User: A glutamine sits beside a tryptophan on a strand running through this site on a SPOR domain-containing protein from a Flavobacteriales bacterium. How does the minibinder meet it?

Target: MTLRRLVFAATCAIVAVAAQAQQPITSAFVVGEEKGGGILLSEVIAVDAELSNDAVLARFGKLPASVPTQRWQVVRHTNEADARKARAEMDAKYRASGRTVQELK

Starting binder: QEPYELPEGPLPYYVDASKKRVFVYDGKTGEYYRFKDGKFYPTELSEEELEQFKKYASYPAPDFILNIAEAFQ

Structure prediction before any mutation:
Amino acid sequence: MTLRRLVFAATCAIVAVAAQAQQPITSAFVVGEEKGGGILLSEVIAVDAELSNDAVLARFGKLPASVPTQRWQVVRHTNEADARKARAEMDAKYRASGRTVQELK
Amino acid sequence: QEPYELPEGPLPYYVDASKKRVFVYDGKTGEYYRFKDGKFYPTELSEEELEQFKKYASYPAPDFILNIAEAFQ
Repeated sequence: MTLRRLVFAATCAIVAVAAQAQQPITSAFVVGEEKGGGILLSEVIAVDAELSNDAVLARFGKLPASVPTQRWQVVRHTNEADARKARAEMDAKYRASGRTVQELK
Repeated sequence: QEPYELPEGPLPYYVDASKKRVFVYDGKTGEYYRFKDGKFYPTELSEEELEQFKKYASYPAPDFILNIAEAFQ
């Protein structure tokens, strides 16, 4: 009886510690520049803040060969609404400067 | 304060989109620089910014990263 209750309490403490190890989530999109100056913008996705830029880029699968590797960037925000706003502002600024903007699929 | 002229070759950059800031580190000077008004100036990073720089920095083409920095304006 007493031993079972001690084990139950220890189990609950272990679960609480594991929950505290969870990493925060960010909202992100990627920006690519093609050799001719065309812009690729991805959709906004939720990503673990622990993911590197390369890991975030890999979430979009096979990247277009028209974009050199040093011409990708990850744009991160703490929430989806801010990320969507930033994406829309970048889209508008690139188009206003005369660049084509396409969605990275 | 005088703007910093970036050396040729790849340097590590970090983009802080939520604060609309772009940072670069030059190991030769040992200093961090922030993009402001089309130029780079010496700056000090907070403990949080330093941690994020270490985690997310990349080595982009310089003209591309300046393009990104201006798109934040």

Model: Binder Ser58 hydrogen-bonds to that glutamine, target Gln73, while binder Phe64 lies across target Glu33, Arg71, Trp72 and Gln73. Binder Tyr56 reaches target Ala49, Asn53 and Arg76. All structures and outcomes here come from predictions, not from measurements.

User: What happens with the binder substitution Phe72→Leu?

Model: It is predicted to be beneficial and becomes the running best. Both side chains, on the binder's second helix, only graze target Met90 and Lys93, so the contacts do not explain the gain.

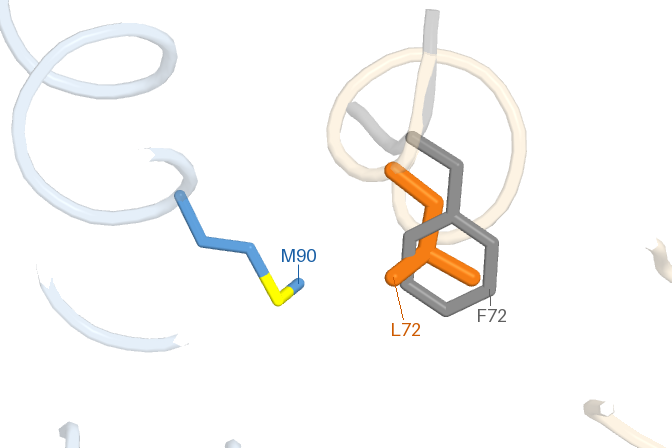
Phe72→Leu near target Met90, with the old side chain gray, the new one orange and target residues blue. Each close-up shows one of several predicted models, with close polar atoms joined by dashes; the text goes by what most predictions agree on, which may be fewer bonds.

User: And Ala17→His with Tyr56→Gln?

Model: This candidate scores far below the running best. Binder loop position 17 trades target His77 for Val75. On the first helix, Gln56 loses tyrosine's packing against target Ile25 and Arg76 and its hydrogen bonds to Ala49 and Asn53, and the binder shifts. Losing the ring may remove an anchor, though either substitution could be responsible.

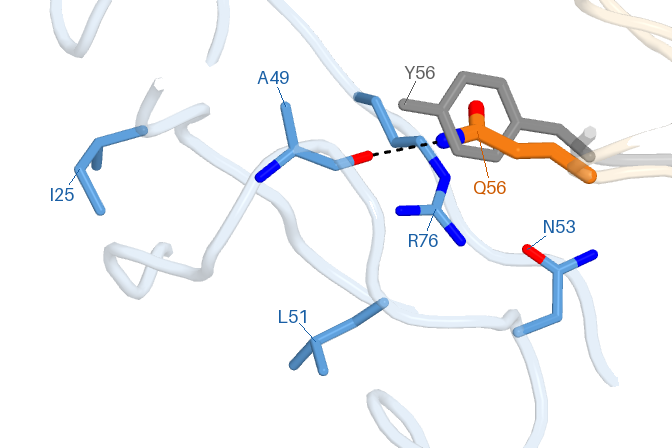
Tyr56→Gln with target Ile25, Ala49, Asn53 and Arg76.

User: What about Ser18→Asp and Pro60→Ser?

Model: Predicted affinity increases, and both carry forward. Binder Ser18 hardly reaches the target, whereas Asp18 nestles against target His77 and Thr78 and hydrogen-bonds to both, despite the like charge of nearby Asp82. On a binder strand, Ser60 adds a hydrogen bond to the target's Gln70 backbone, which proline cannot donate. Either substitution could supply the gain.

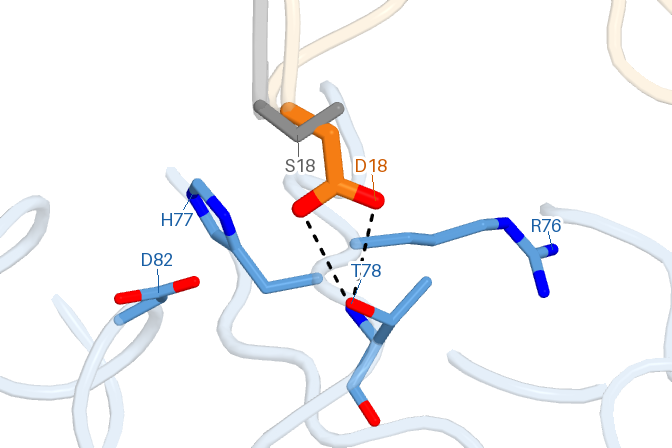
Ser18→Asp with target Arg76, His77, Thr78 and Asp82.

User: How do Asp37→Asn and Ile68→Leu fare?

Model: The pair is predicted to be neutral and is not kept. Binder loop position 37 makes no lasting target contact either way. On the second helix, Leu68 rests on target Val31 and Gln73, just as the equally sized isoleucine does.

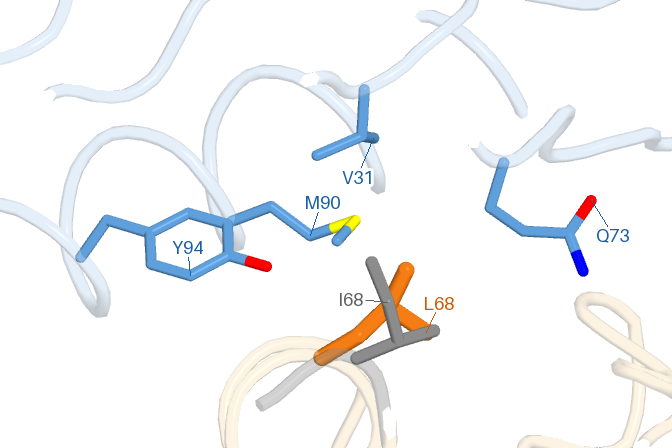
Ile68→Leu with target Val31, Gln73, Met90 and Tyr94.

User: And Tyr13→Ala with Ile68→Leu?

Model: This candidate scores above the running best and replaces it. On the binder's first strand, Ala13 gives up tyrosine's side-chain contacts with target Gln73 and hydrogen-bonds to it through the backbone instead. Binder Leu68 keeps its packing, and its backbone bonds to target Tyr94. Removing the bulky ring may let the strand settle closer.

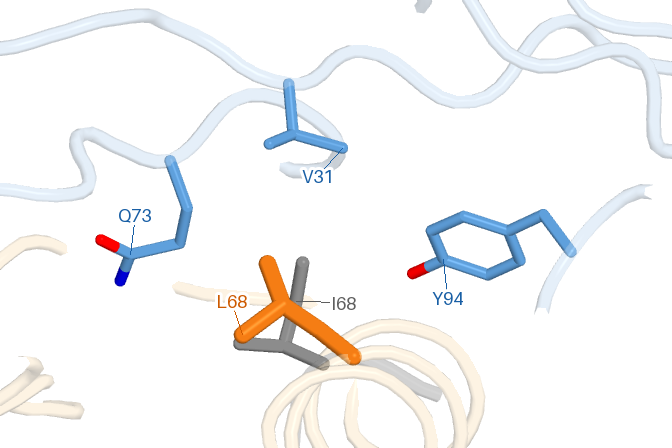
Ile68→Leu with target Val31, Gln73 and Tyr94.

User: What do Asp18→Ile and Phe64→Gln do?

Model: Predicted affinity holds about level, and neither is adopted. Binder Ile18 touches target His77 but loses aspartate's hydrogen bonds. On the second helix, Gln64 retains target Glu33 and Arg71 while releasing Val31, Trp72 and Gln73. A new hydrogen bond from binder Asn67 to target Arg99 may partly compensate.

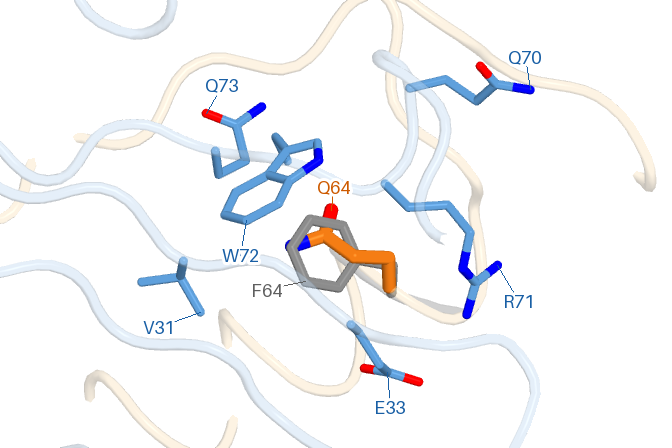
Phe64→Gln with target Val31, Glu33, Arg71, Trp72 and Gln73.

User: How about Phe64→Tyr and Asn67→Lys?

Model: Predicted affinity decreases sharply. Binder Tyr64 gains hydrogen bonds to the target backbone. A helical turn away, Lys67 swaps asparagine's hydrogen bonds to target Glu33 and Tyr94 for a Glu33 salt bridge, but approaches the positive Arg99. The binder moves, perhaps to accommodate the hydroxyl or the charge, and its Asp18 loses the bond to target His77.

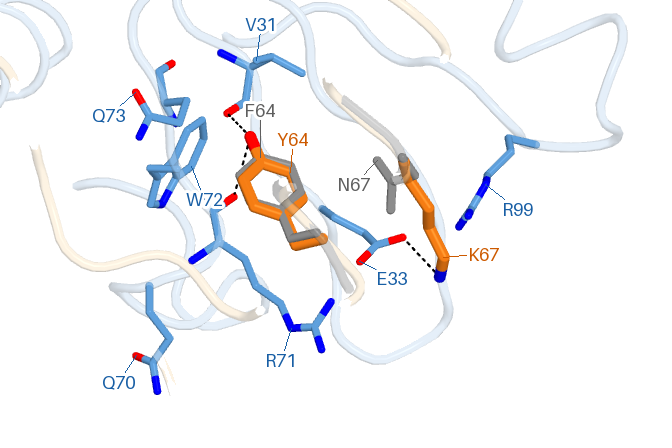
Phe64→Tyr and Asn67→Lys with target Val31, Glu33, Arg71, Gln73 and Arg99.

User: And Asp18→Asn with Phe64→Asn?

Model: Together they are predicted to be deleterious. Binder Asn18 keeps the hydrogen bond to target His77 but loses Thr78. Binder Asn64 bonds to target Glu33 and touches Arg71, covering much less than the ring. Lost packing is at most a partial explanation, since the Gln64 candidate tolerates a similar loss.

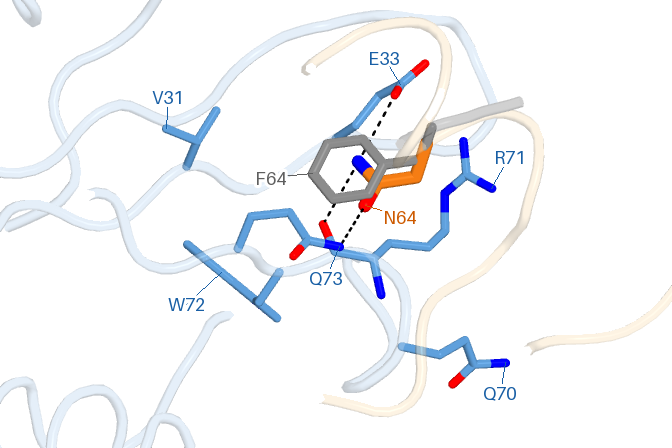
Phe64→Asn with target Val31, Glu33, Arg71, Trp72 and Gln73.

User: What comes of Asp18→Ile and Asn67→Asp?

Model: The candidate scores about even with the running best, which stays. Binder Ile18 leans on target His77 and Thr78 without hydrogen bonds. Binder Asp67 forms a salt bridge with target Arg99 but sits near Glu33, so attraction and repulsion may cancel.

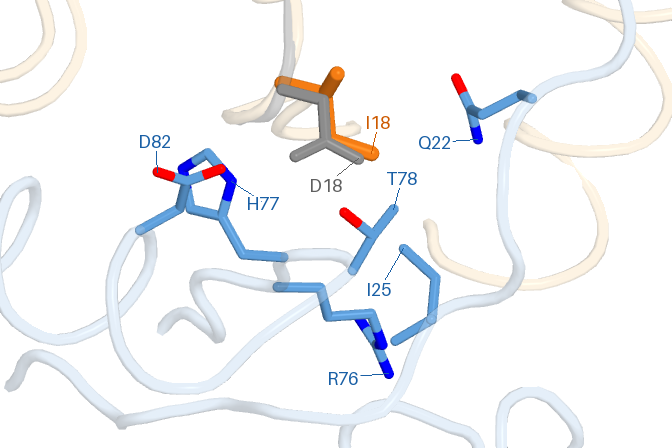
Asp18→Ile with target Arg76, His77, Thr78 and Asp82.

User: What about Ala61→Asp and Ala71→Val?

Model: They are predicted to be neutral and are set aside. In a binder loop, Asp61 keeps the backbone bond to target Gln70 and adds a salt bridge to target Arg71. On the second helix, binder Val71 adds target Lys93 to alanine's contacts with Met90 and Tyr94. Binder Asn67 loses its bonds to target Glu33 and Tyr94, possibly offsetting these gains.

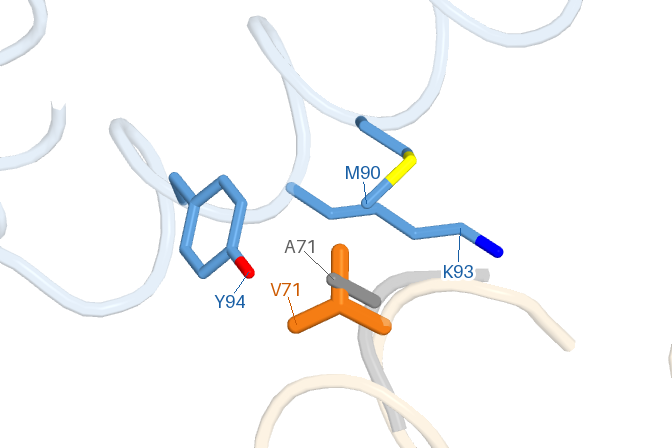
Ala71→Val with target Met90, Lys93 and Tyr94.

User: How do Asp18→Tyr and Phe64→Trp compare?

Model: They score below the running best. Binder Tyr18 still lies against target His77 and Thr78, without the hydrogen bonds. Binder Trp64 spreads to target Gly32, Ile39 and Tyr94 but leaves Trp72 and Gln73. Its binder neighbours Ile65 and Asn67 also lose contacts, suggesting that the larger ring disturbs the helix's fit.

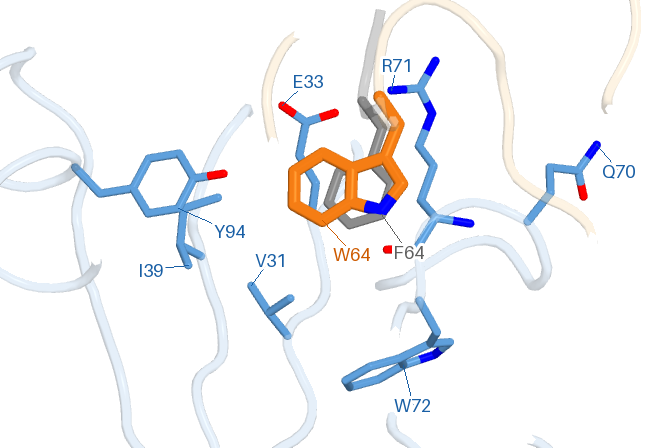
Phe64→Trp with target Val31, Glu33, Ile39, Arg71 and Tyr94.

User: And Ala61→Asn with Ala71→Arg?

Model: Here predicted affinity decreases. Binder Asn61 preserves the backbone bond to target Gln70. The binder's new arginine leaves target Met90, reaches Lys93 and Ser97, and comes close to Arg99. A positive charge may suit this basic patch poorly, although the substitution is not tested alone.

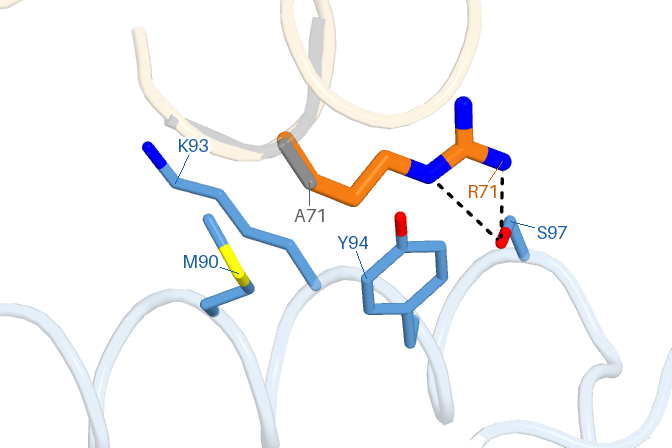
Ala71→Arg with target Met90, Lys93, Tyr94 and Ser97.

User: What happens with Ala57→Thr and Leu68→Met?

Model: Predicted affinity is essentially unchanged, so the running best stands. Binder loop position 57 only brushes target Asn53 with either residue. Binder Met68 keeps target Gln73, exchanges Val31 for Met90 and loses the bond to Tyr94. One hydrophobic contact seems to stand in for another.

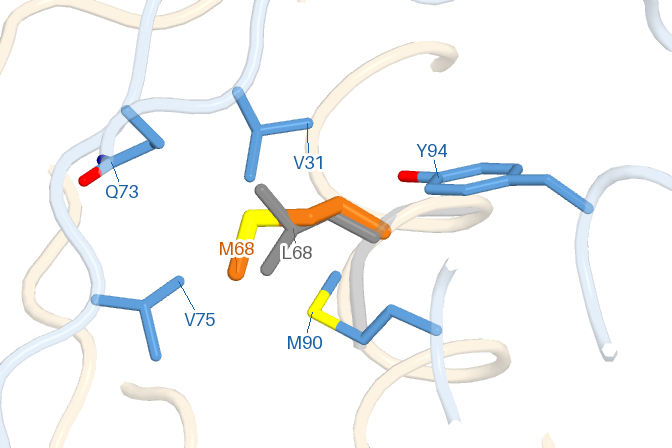
Leu68→Met with target Val31, Gln73, Met90 and Tyr94.

User: And Leu68→Ile by itself?

Model: This reversal is predicted to be neutral, and leucine stays. Binder Ile68 holds target Val31 but loses Gln73 and Tyr94. Since restoring isoleucine costs so little, the earlier gain from Tyr13→Ala with Ile68→Leu probably comes mainly from the alanine.

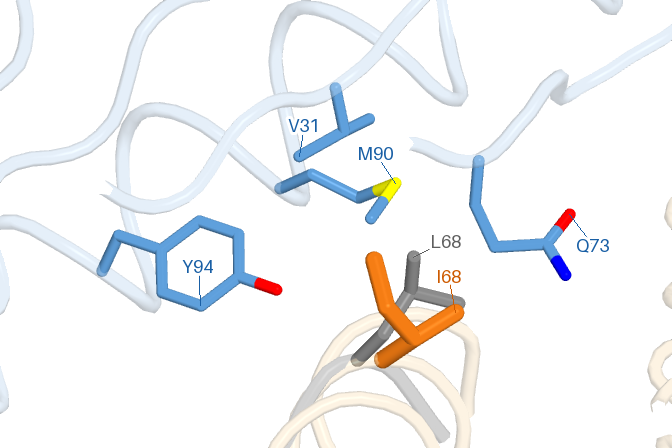
Leu68→Ile with target Val31, Gln73, Met90 and Tyr94.

User: What do Ala61→Arg and Ala71→Val give?

Model: The candidate roughly ties with the running best and is not kept. Binder Val71 again adds target Lys93. Binder Arg61 brings a like charge near target Arg71, yet retains the bond to Gln70. That bond joins backbones, which may explain why either charge is tolerated here.

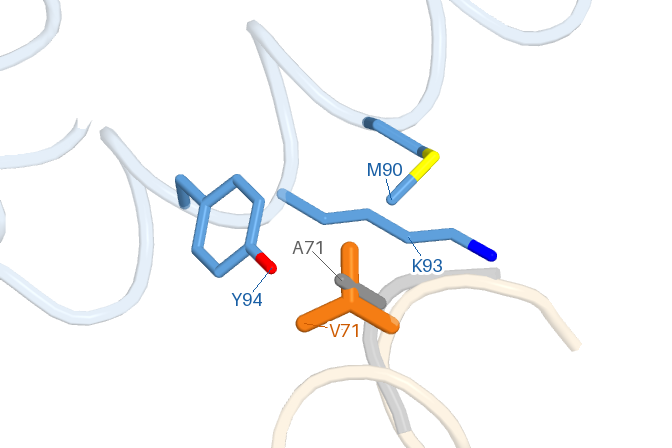
Ala71→Val with target Met90, Lys93 and Tyr94.

User: How about Asn67→Glu and Leu68→Phe?

Model: Predicted affinity stays about the same, and neither carries forward. Binder Glu67 loses asparagine's hydrogen bonds and, like aspartate, pairs with target Arg99 while sitting near Glu33. Binder Phe68 extends leucine's packing to target Val75 and Met90, but binder Phe64 loses target Val31, so the packing may simply be redistributed.

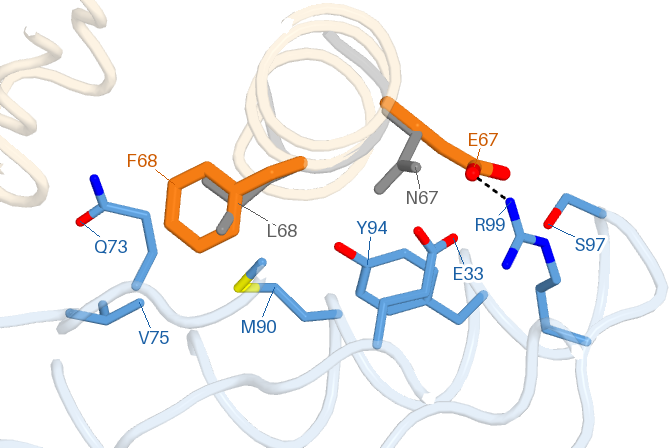
Leu68→Phe and Asn67→Glu with target Glu33, Gln73, Val75, Met90 and Arg99.

User: And Tyr56→His with Ala71→Leu?

Model: The pair is predicted to be neutral, leaving the running best in place. Binder His56 preserves tyrosine's contacts with target Ala49, Asn53 and Arg76 and adds a bond to the Leu51 backbone. The contrast with glutamine suggests that a hydrogen-bonding ring suits this spot. Binder Leu71 keeps target Tyr94 and trades Met90 for Lys93.

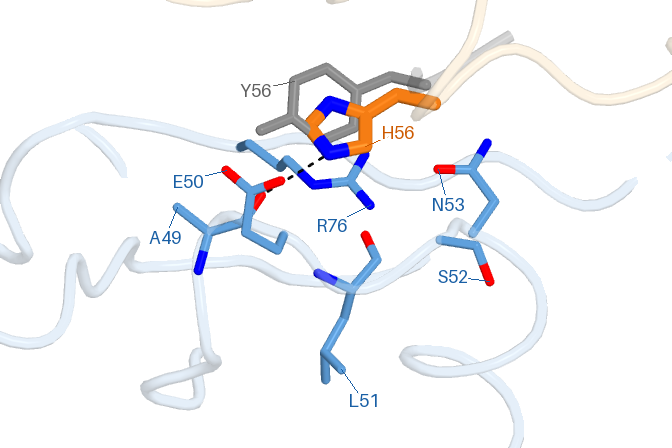
Tyr56→His with target Ala49, Leu51, Asn53 and Arg76.

User: Which design is best overall?

Model: The one carrying Tyr13→Ala, Ser18→Asp, Pro60→Ser, Ile68→Leu and Phe72→Leu, which scores far above the start in the predictions.

Its sequence: QEPYELPEGPLPAYVDADKKRVFVYDGKTGEYYRFKDGKFYPTELSEEELEQFKKYASYSAPDFILNLAEALQ

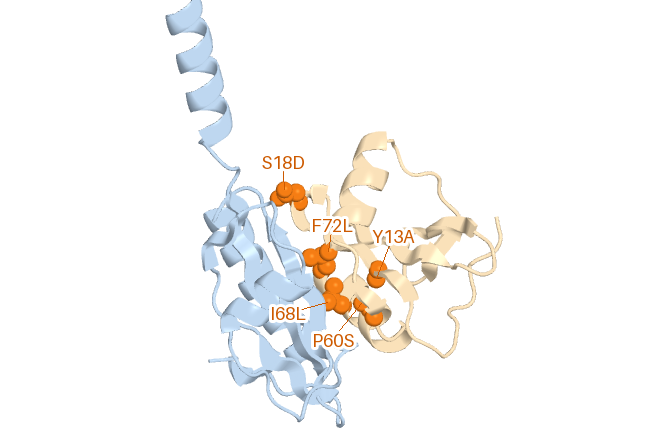
The final complex, with the target pale blue, the binder pale orange and side chains that differ from the start as orange spheres.

User: What does this target want from a binder?

Model: The predictions favor small residues that hydrogen-bond around target Gln73: binder Ala13 through its backbone, alongside Ser58 and Ser60. Binder position 61 adds a backbone bond to target Gln70, while binder Lys20, Lys55 and Asp63 form salt bridges with target Glu89, Glu50 and Arg71, respectively. Binder Asp18 fits against target His77 and Thr78, though candidates with isoleucine there score similarly.

They also favor a hydrogen-bonding ring, tyrosine or histidine, at binder position 56, and a hydrophobic face on the second helix. That face comprises Phe64, any of several sizeable nonpolar residues at 68, an aliphatic residue at 71, and leucine over phenylalanine at 72.

The changes to avoid are less certain, because they all come in pairs. Predicted affinity is lower in candidates with glutamine at binder position 56, a positive charge at 67 or 71 near target Arg99, or tyrosine, tryptophan or asparagine in place of binder Phe64, where glutamine is the only replacement tried that holds level.